The target is Sorting nexin-3 from Schizosaccharomyces pombe.

Target sequence: MDKLSRPEIRQQTTQQMYDVPENILEIDVINPQTHGIGRNMFTTYEIVCRTNMPYFRLHNSSVRRRYSEFEKFHDMLERESGRVSIPPLPGKIFTQRFRDDVIEERRQGLENFLRLVAGHPLIQTHSRVLSSFLQSPEFKPTP

Starting minibinder sequence: SELERRLRRLFERFKRQHPGKWQVGDPKKEMDEILNGNYSDEERAELIEELMDNMEEYMEENQ

The predicted pose of the binder on its target:
Amino acid sequence: MDKLSRPEIRQQTTQQMYDVPENILEIDVINPQTHGIGRNMFTTYEIVCRTNMPYFRLHNSSVRRRYSEFEKFHDMLERESGRVSIPPLPGKIFTQRFRDDVIEERRQGLENFLRLVAGHPLIQTHSRVLSSFLQSPEFKPTP
Amino acid sequence: SELERRLRRLFERFKRQHPGKWQVGDPKKEMDEILNGNYSDEERAELIEELMDNMEEYMEENQ
């Protein structure tokens, strides 16, 4: 009376009964890099996105963005989202911008910002710029 | 000092031109830390000059 083959059948049946894939949205902001010399120095951050959700063009992607591009993206989200409150970016820093601790604090803030925004159901469904900012090799904000 | 007075004057101009930005993610926290922090006089002067230069650059770019 020891029927252990049922786990395989039960596993197939359970998967069929719950045949809605789990939503996956994983966003990491990593690998800061500083570019340029003197007054032209700036830092970029790598945005790694892994998702199965239909609002995003690619299931896996990696792009690089600088802080000023996040500022433009934030502005565009606010224009698109009359009823949704867009969380703030980490604050702009005026001194010691290339210290490791300053860059790391900004990285964490940008990561938190993206996770909140990309995971927001109303932004996912209505934003015209979210997928492009997260996944397109070049970010080209509309006028 | 004279450098501190220059910084405070620049900060007041910044505040008038960007009233929303000096409250969140603005240079007030940095100015207060530089002026009140545990820095040598040379270190403080260097930080004040950096802050002033970057505030002026920001103001020019966002006119």

Every structure and every effect on binding described here comes from computation, not from an experiment.

## Variant 1: positions 55 and 58

The starting design is the first template, the design on which substitutions are made. It has no reliable pose, so the old contacts are unknown for M55->I + Y58->W in binder helix 3. Predicted affinity is probably lower. The variant cannot be placed reliably either, leaving no contacts to explain the result.

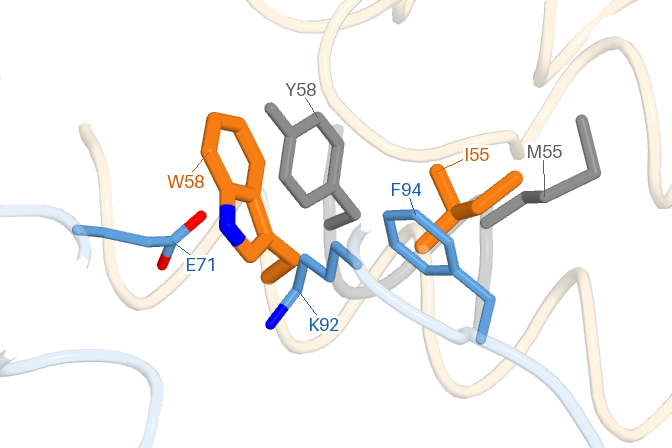
M55->I + Y58->W near target E71, K92 and F94, with old side chains gray, new ones orange and target residues blue. Dashes in these pictures mark polar contacts in a single prediction; the text counts only contacts that most of the models share.

## Variant 2: positions 14 and 55

F14->M + M55->I exchanges hydrophobic side chains in helices 1 and 3, neither with known partners. The pair is expected to hurt. The pose stays uncertain, and the two effects cannot be separated.

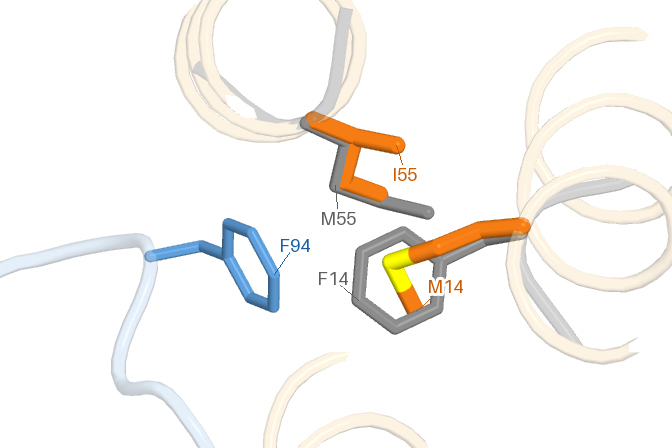
F14->M + M55->I near target F94, with the old binder laid onto the new pose.

## Variant 3: positions 54 and 58

N54->G + Y58->W removes one side chain from helix 3 and enlarges another, again without known contacts. Predicted affinity is about the same, and no dependable pose emerges, so the template stays.

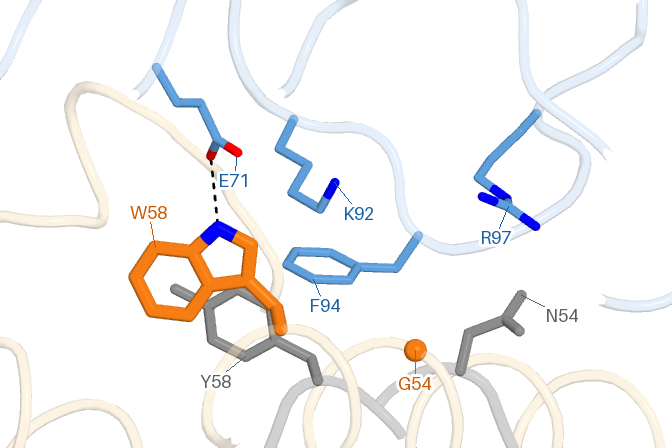
N54->G + Y58->W with target E71, K92, F94 and R97.

## Variant 4: positions 25 and 50

G25->H + E50->H puts histidines into helices 2 and 3, replacing a glycine and an acid whose partners are unknown. The variant scores level with the template and is set aside, its placement still unresolved.

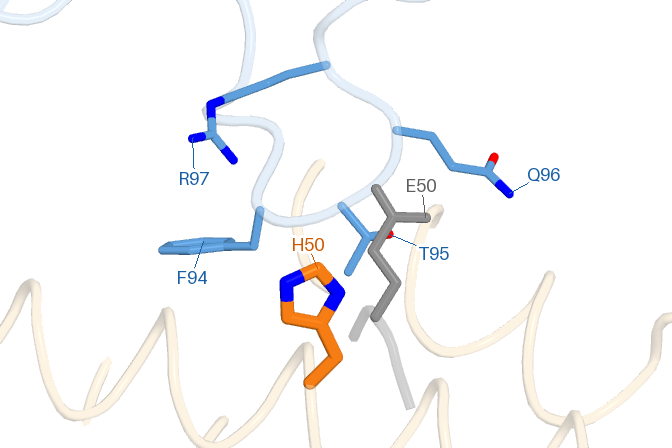
E50->H beside target F94, T95, Q96 and R97.

## Variant 5: positions 25 and 54

G25->D + N54->I adds a charge to helix 2 and replaces an amide with a branched hydrocarbon in helix 3. It scores below the template. Neither design docks convincingly, so contacts offer no explanation.

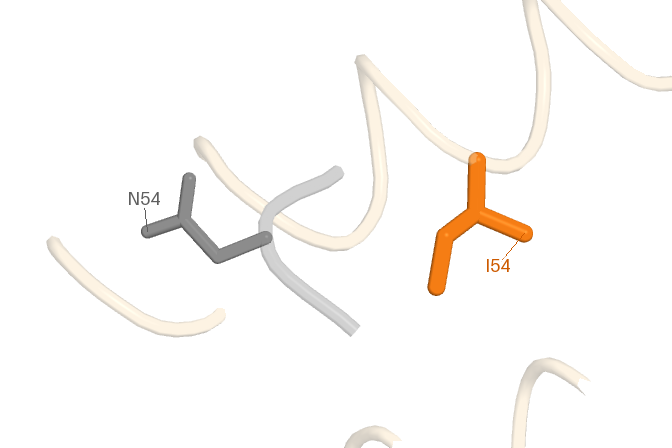
N54->I, with the old binder laid onto the new pose and no target residue near enough to draw.

## Variant 6: position 27

P27->A replaces a proline inside helix 2, with no contacts assignable to it. Predicted affinity is far higher, and this becomes the template.

The binder now has a well-defined pose, with A27 resting against target F94. Proline lacks the backbone NH needed for helical hydrogen bonding, while alanine favors helices. The substitution plausibly lets helix 2 take a shape that fits around the target's aromatic ring.

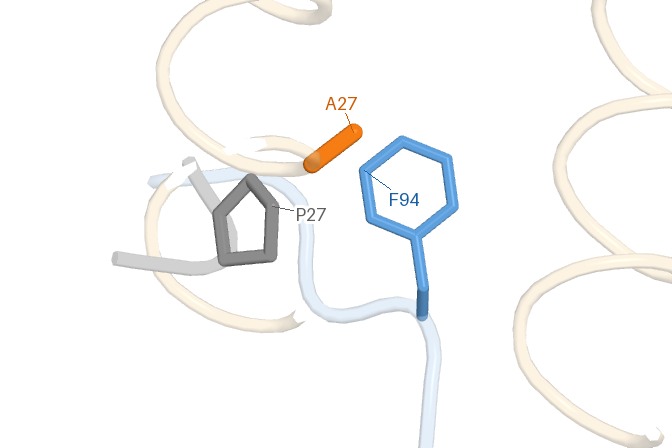
P27->A beside target F94.

## Variant 7: positions 27 and 30

A27->W + E30->M changes two residues that lie against target F94. Binder E30 also hydrogen-bonds to the backbone of target F94 and T95 and to the T95 side chain. The pair is predicted to destabilize the complex greatly.

The defined pose is lost. Tryptophan may be too large for the space, and methionine cannot replace the glutamate's hydrogen bonds; either could be responsible.

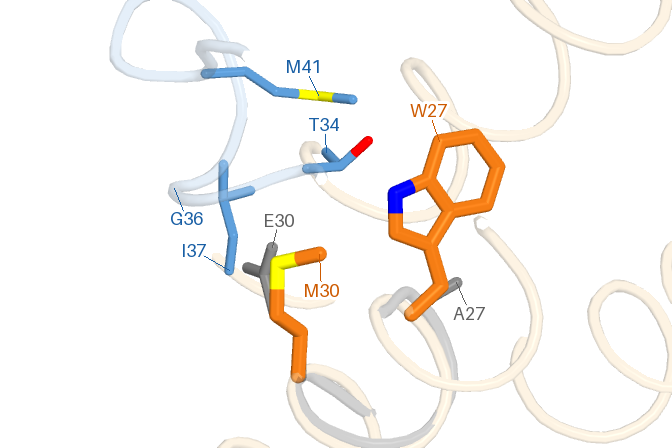
A27->W + E30->M near target T34, G36, I37 and M41, with the old binder laid onto the new pose.

## Variant 8: position 53

D53->F replaces a helix 3 aspartate that touches target R39 and forms a salt bridge with it. Predicted affinity is essentially unchanged, and the template stays.

The new ring lies against R39. Aromatic rings pair well with arginine, so this contact may make up for the lost bridge.

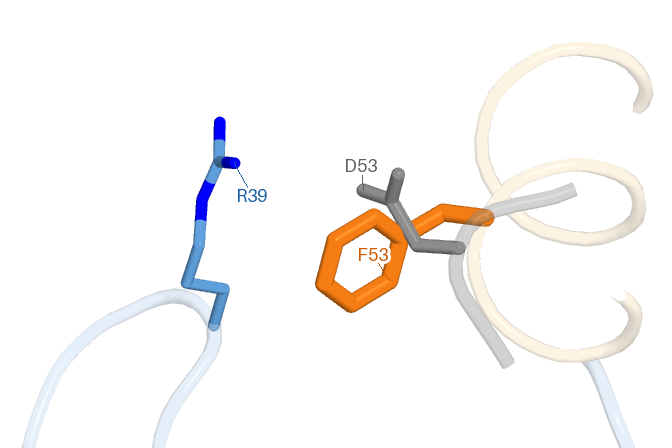
D53->F beside target R39.

## Variant 9: positions 50 and 54

E50->T + N54->I alters two polar residues of helix 3. E50 touches target T95 and hydrogen-bonds to the Q96 backbone; N54 touches target F94 and hydrogen-bonds to its backbone and to R97. The variant scores far below the template.

No reliable pose remains. Lost hydrogen bonds are a likely cause, although two beta-branched residues may also suit the helix poorly.

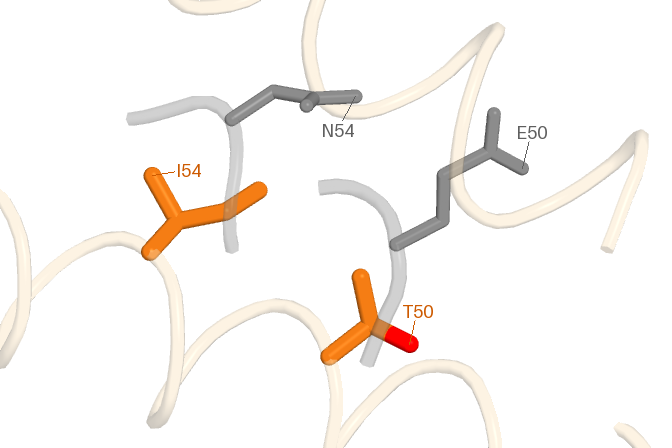
E50->T + N54->I, with the old binder laid onto the new pose and no target residue near enough to draw.

## Variant 10: positions 4 and 58

E4->A + Y58->W changes a helix 1 residue with no consistent target contact and a tyrosine that leans on target K92. This is expected to help slightly, and both substitutions enter the template.

W58 keeps the K92 contact and adds a hydrogen bond to target E71, presumably through its indole NH. A4 still has no consistent partner. The new bond is a plausible source of the gain, but neither substitution is tested alone.

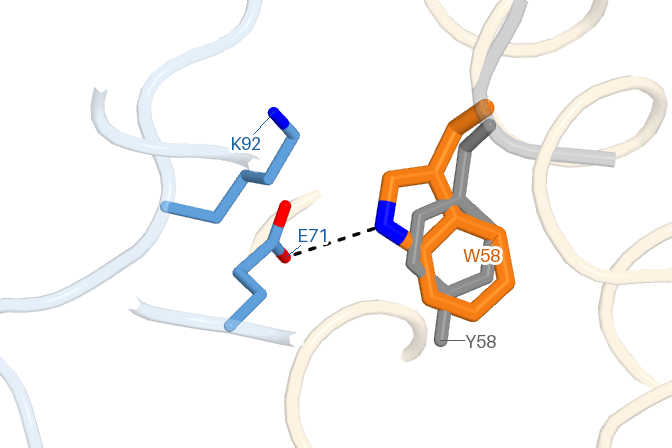
Y58->W with target E71 and K92.

## Variant 11: positions 50 and 54

E50->D + N54->Q keeps both functional groups but changes their reach. In the template, these residues hydrogen-bond to the backbone of target Q96 and F94, respectively. Predicted affinity is far lower.

D50 still touches target T95 and Q54 still touches F94, but both backbone bonds disappear, as does binder L47's contact with Q96. Instead, D50 forms a salt bridge and Q54 a hydrogen bond with target R97. These seem poor replacements, suggesting that side-chain length matters when the partner is the target's backbone.

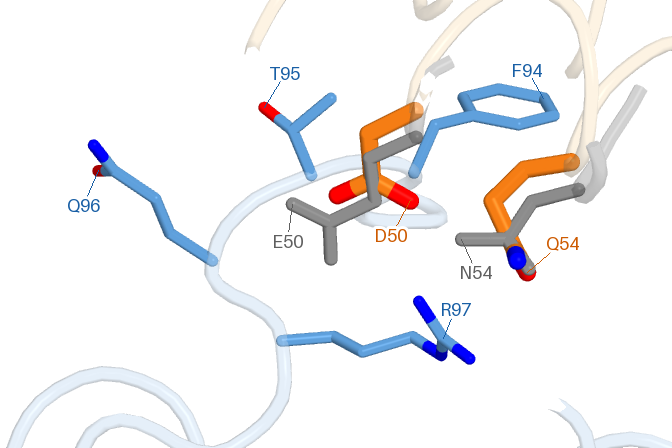
E50->D + N54->Q with target F94, T95, Q96 and R97.

## Variant 12: positions 21 and 53

K21->R + D53->F involves two salt bridges, from binder loop residue K21 to target D75 and from binder D53 to target R39. The pair is predicted to stabilize the complex and is carried forward.

R21 keeps the D75 bridge, and F53 rests on R39. Since D53->F alone is neutral on an earlier template, arginine's broader charged group may supply the gain, though a joint effect remains possible.

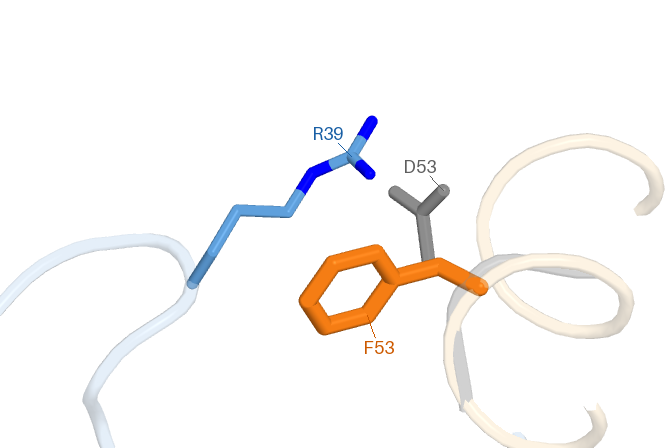
D53->F next to target R39.

## Variant 13: positions 53 and 55

F53->E + M55->I changes the residues lying against target R39 and F94, respectively. The variant scores about even with the template and is not kept.

E53 forms a salt bridge with R39, which appears to accept either an acid or a ring. I55 preserves the hydrophobic contact with F94. Binder F14 and D26 lose their packing against target F94 and K92, without evident net cost.

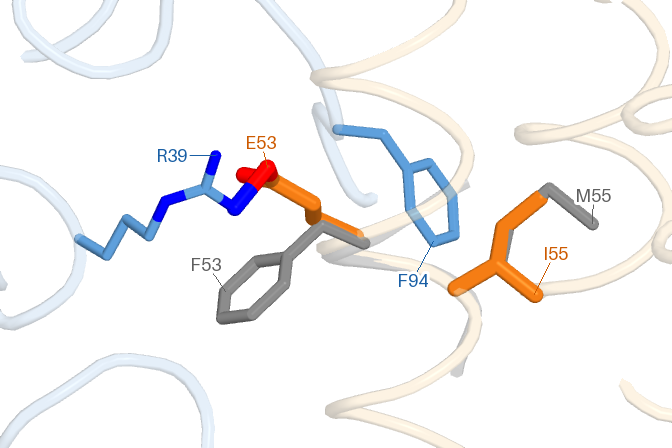
F53->E + M55->I with target R39 and F94.

## Variant 14: position 51

L51->W enlarges a helix 3 leucine that sits against target F94. The substitution is expected to hurt badly.

W51 touches target F94 and T95, and binder E30 and L47 gain contacts nearby. However, binder F14 loses target F94, and binder W22 loses target G91. The bulky indole probably distorts the fit around F94, which added contacts do not repair.

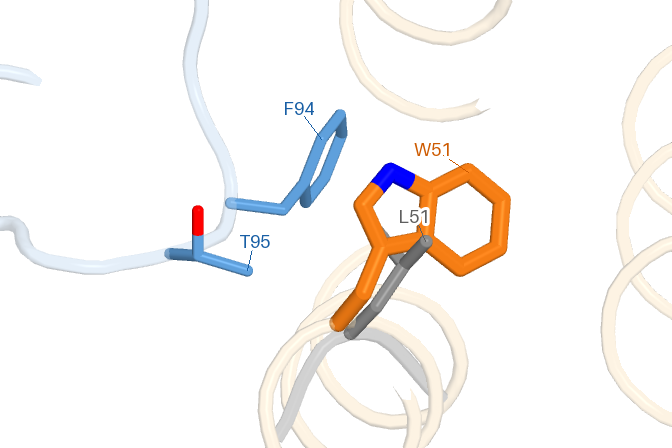
L51->W with target F94 and T95.

## Variant 15: positions 50 and 61

E50->H + E61->W replaces two glutamates. E50 touches target T95 and bonds to the Q96 backbone, while E61 bonds to target K72 through its own backbone. Predicted affinity is much lower.

W61 retains that bond. H50 touches target R39, T95 and Q96, but bonds to the backbone of R39 instead of Q96. Binder L47 also loses Q96, despite new contacts elsewhere. Disruption around Q96 is a likely reason, though W61 may contribute.

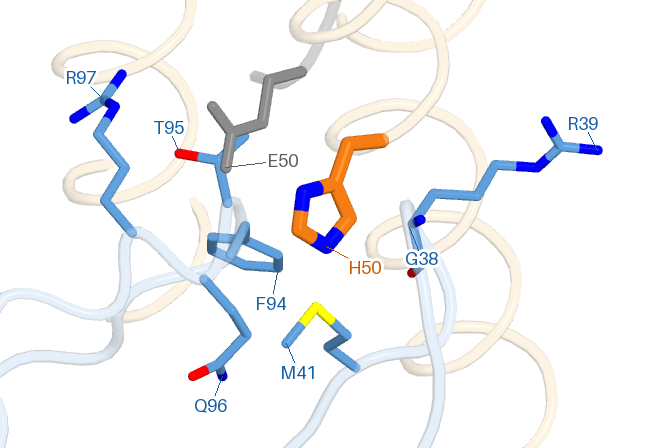
E50->H among target residues including R39, T95, Q96 and R97.

## Variant 16: positions 53 and 55

F53->E + M55->E puts acids in place of the residues touching target R39 and F94. It is predicted to destabilize the complex severely, and the pose becomes uncertain.

Variant 13 differs only in having isoleucine at 55, which points to E55. Burying a charge beside the F94 ring is probably costly.

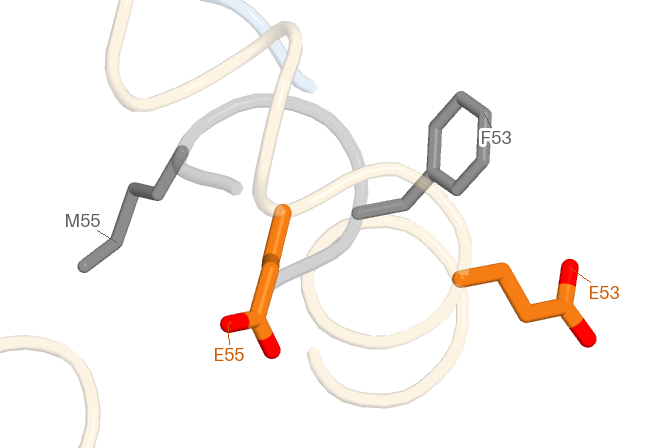
F53->E + M55->E, with the old binder laid onto the new pose and no target residue near enough to draw.

## What the target wants

The best design is variant 12, carrying E4->A + K21->R + P27->A + D53->F + Y58->W. Its predicted affinity is far higher than the starting design's, and its interface is modelled with confidence.

Final sequence: SELARRLRRLFERFKRQHPGRWQVGDAKKEMDEILNGNYSDEERAELIEELMFNMEEWMEENQ

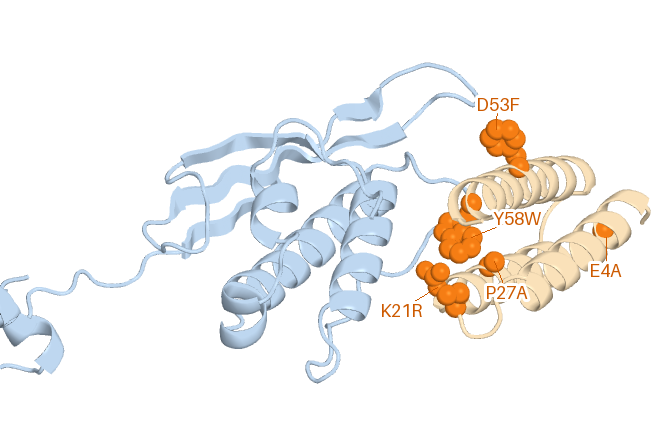
The final complex, with the target pale blue, the binder pale orange and side chains that differ from the start as orange spheres.

The predictions favor a binder that surrounds target loop residue F94 with hydrophobic side chains, here F14, A27, L51 and M55. Alanine at 27 gives the largest gain, leucine suits 51, and 55 appears to accept methionine or isoleucine. They also favor keeping binder E30, E50 and N54, which hydrogen-bond to that loop's backbone, although these are only changed in pairs of substitutions.

Around this core, the favored design pairs binder W58 with target E71 and K92, and binder R21 with target D75. Position 53 can meet target R39 with an acid or an aromatic ring. The predictions argue against proline at 27, tryptophan at 51 and possibly 27, an acid at 55, and even conservative length changes at 50 and 54 together.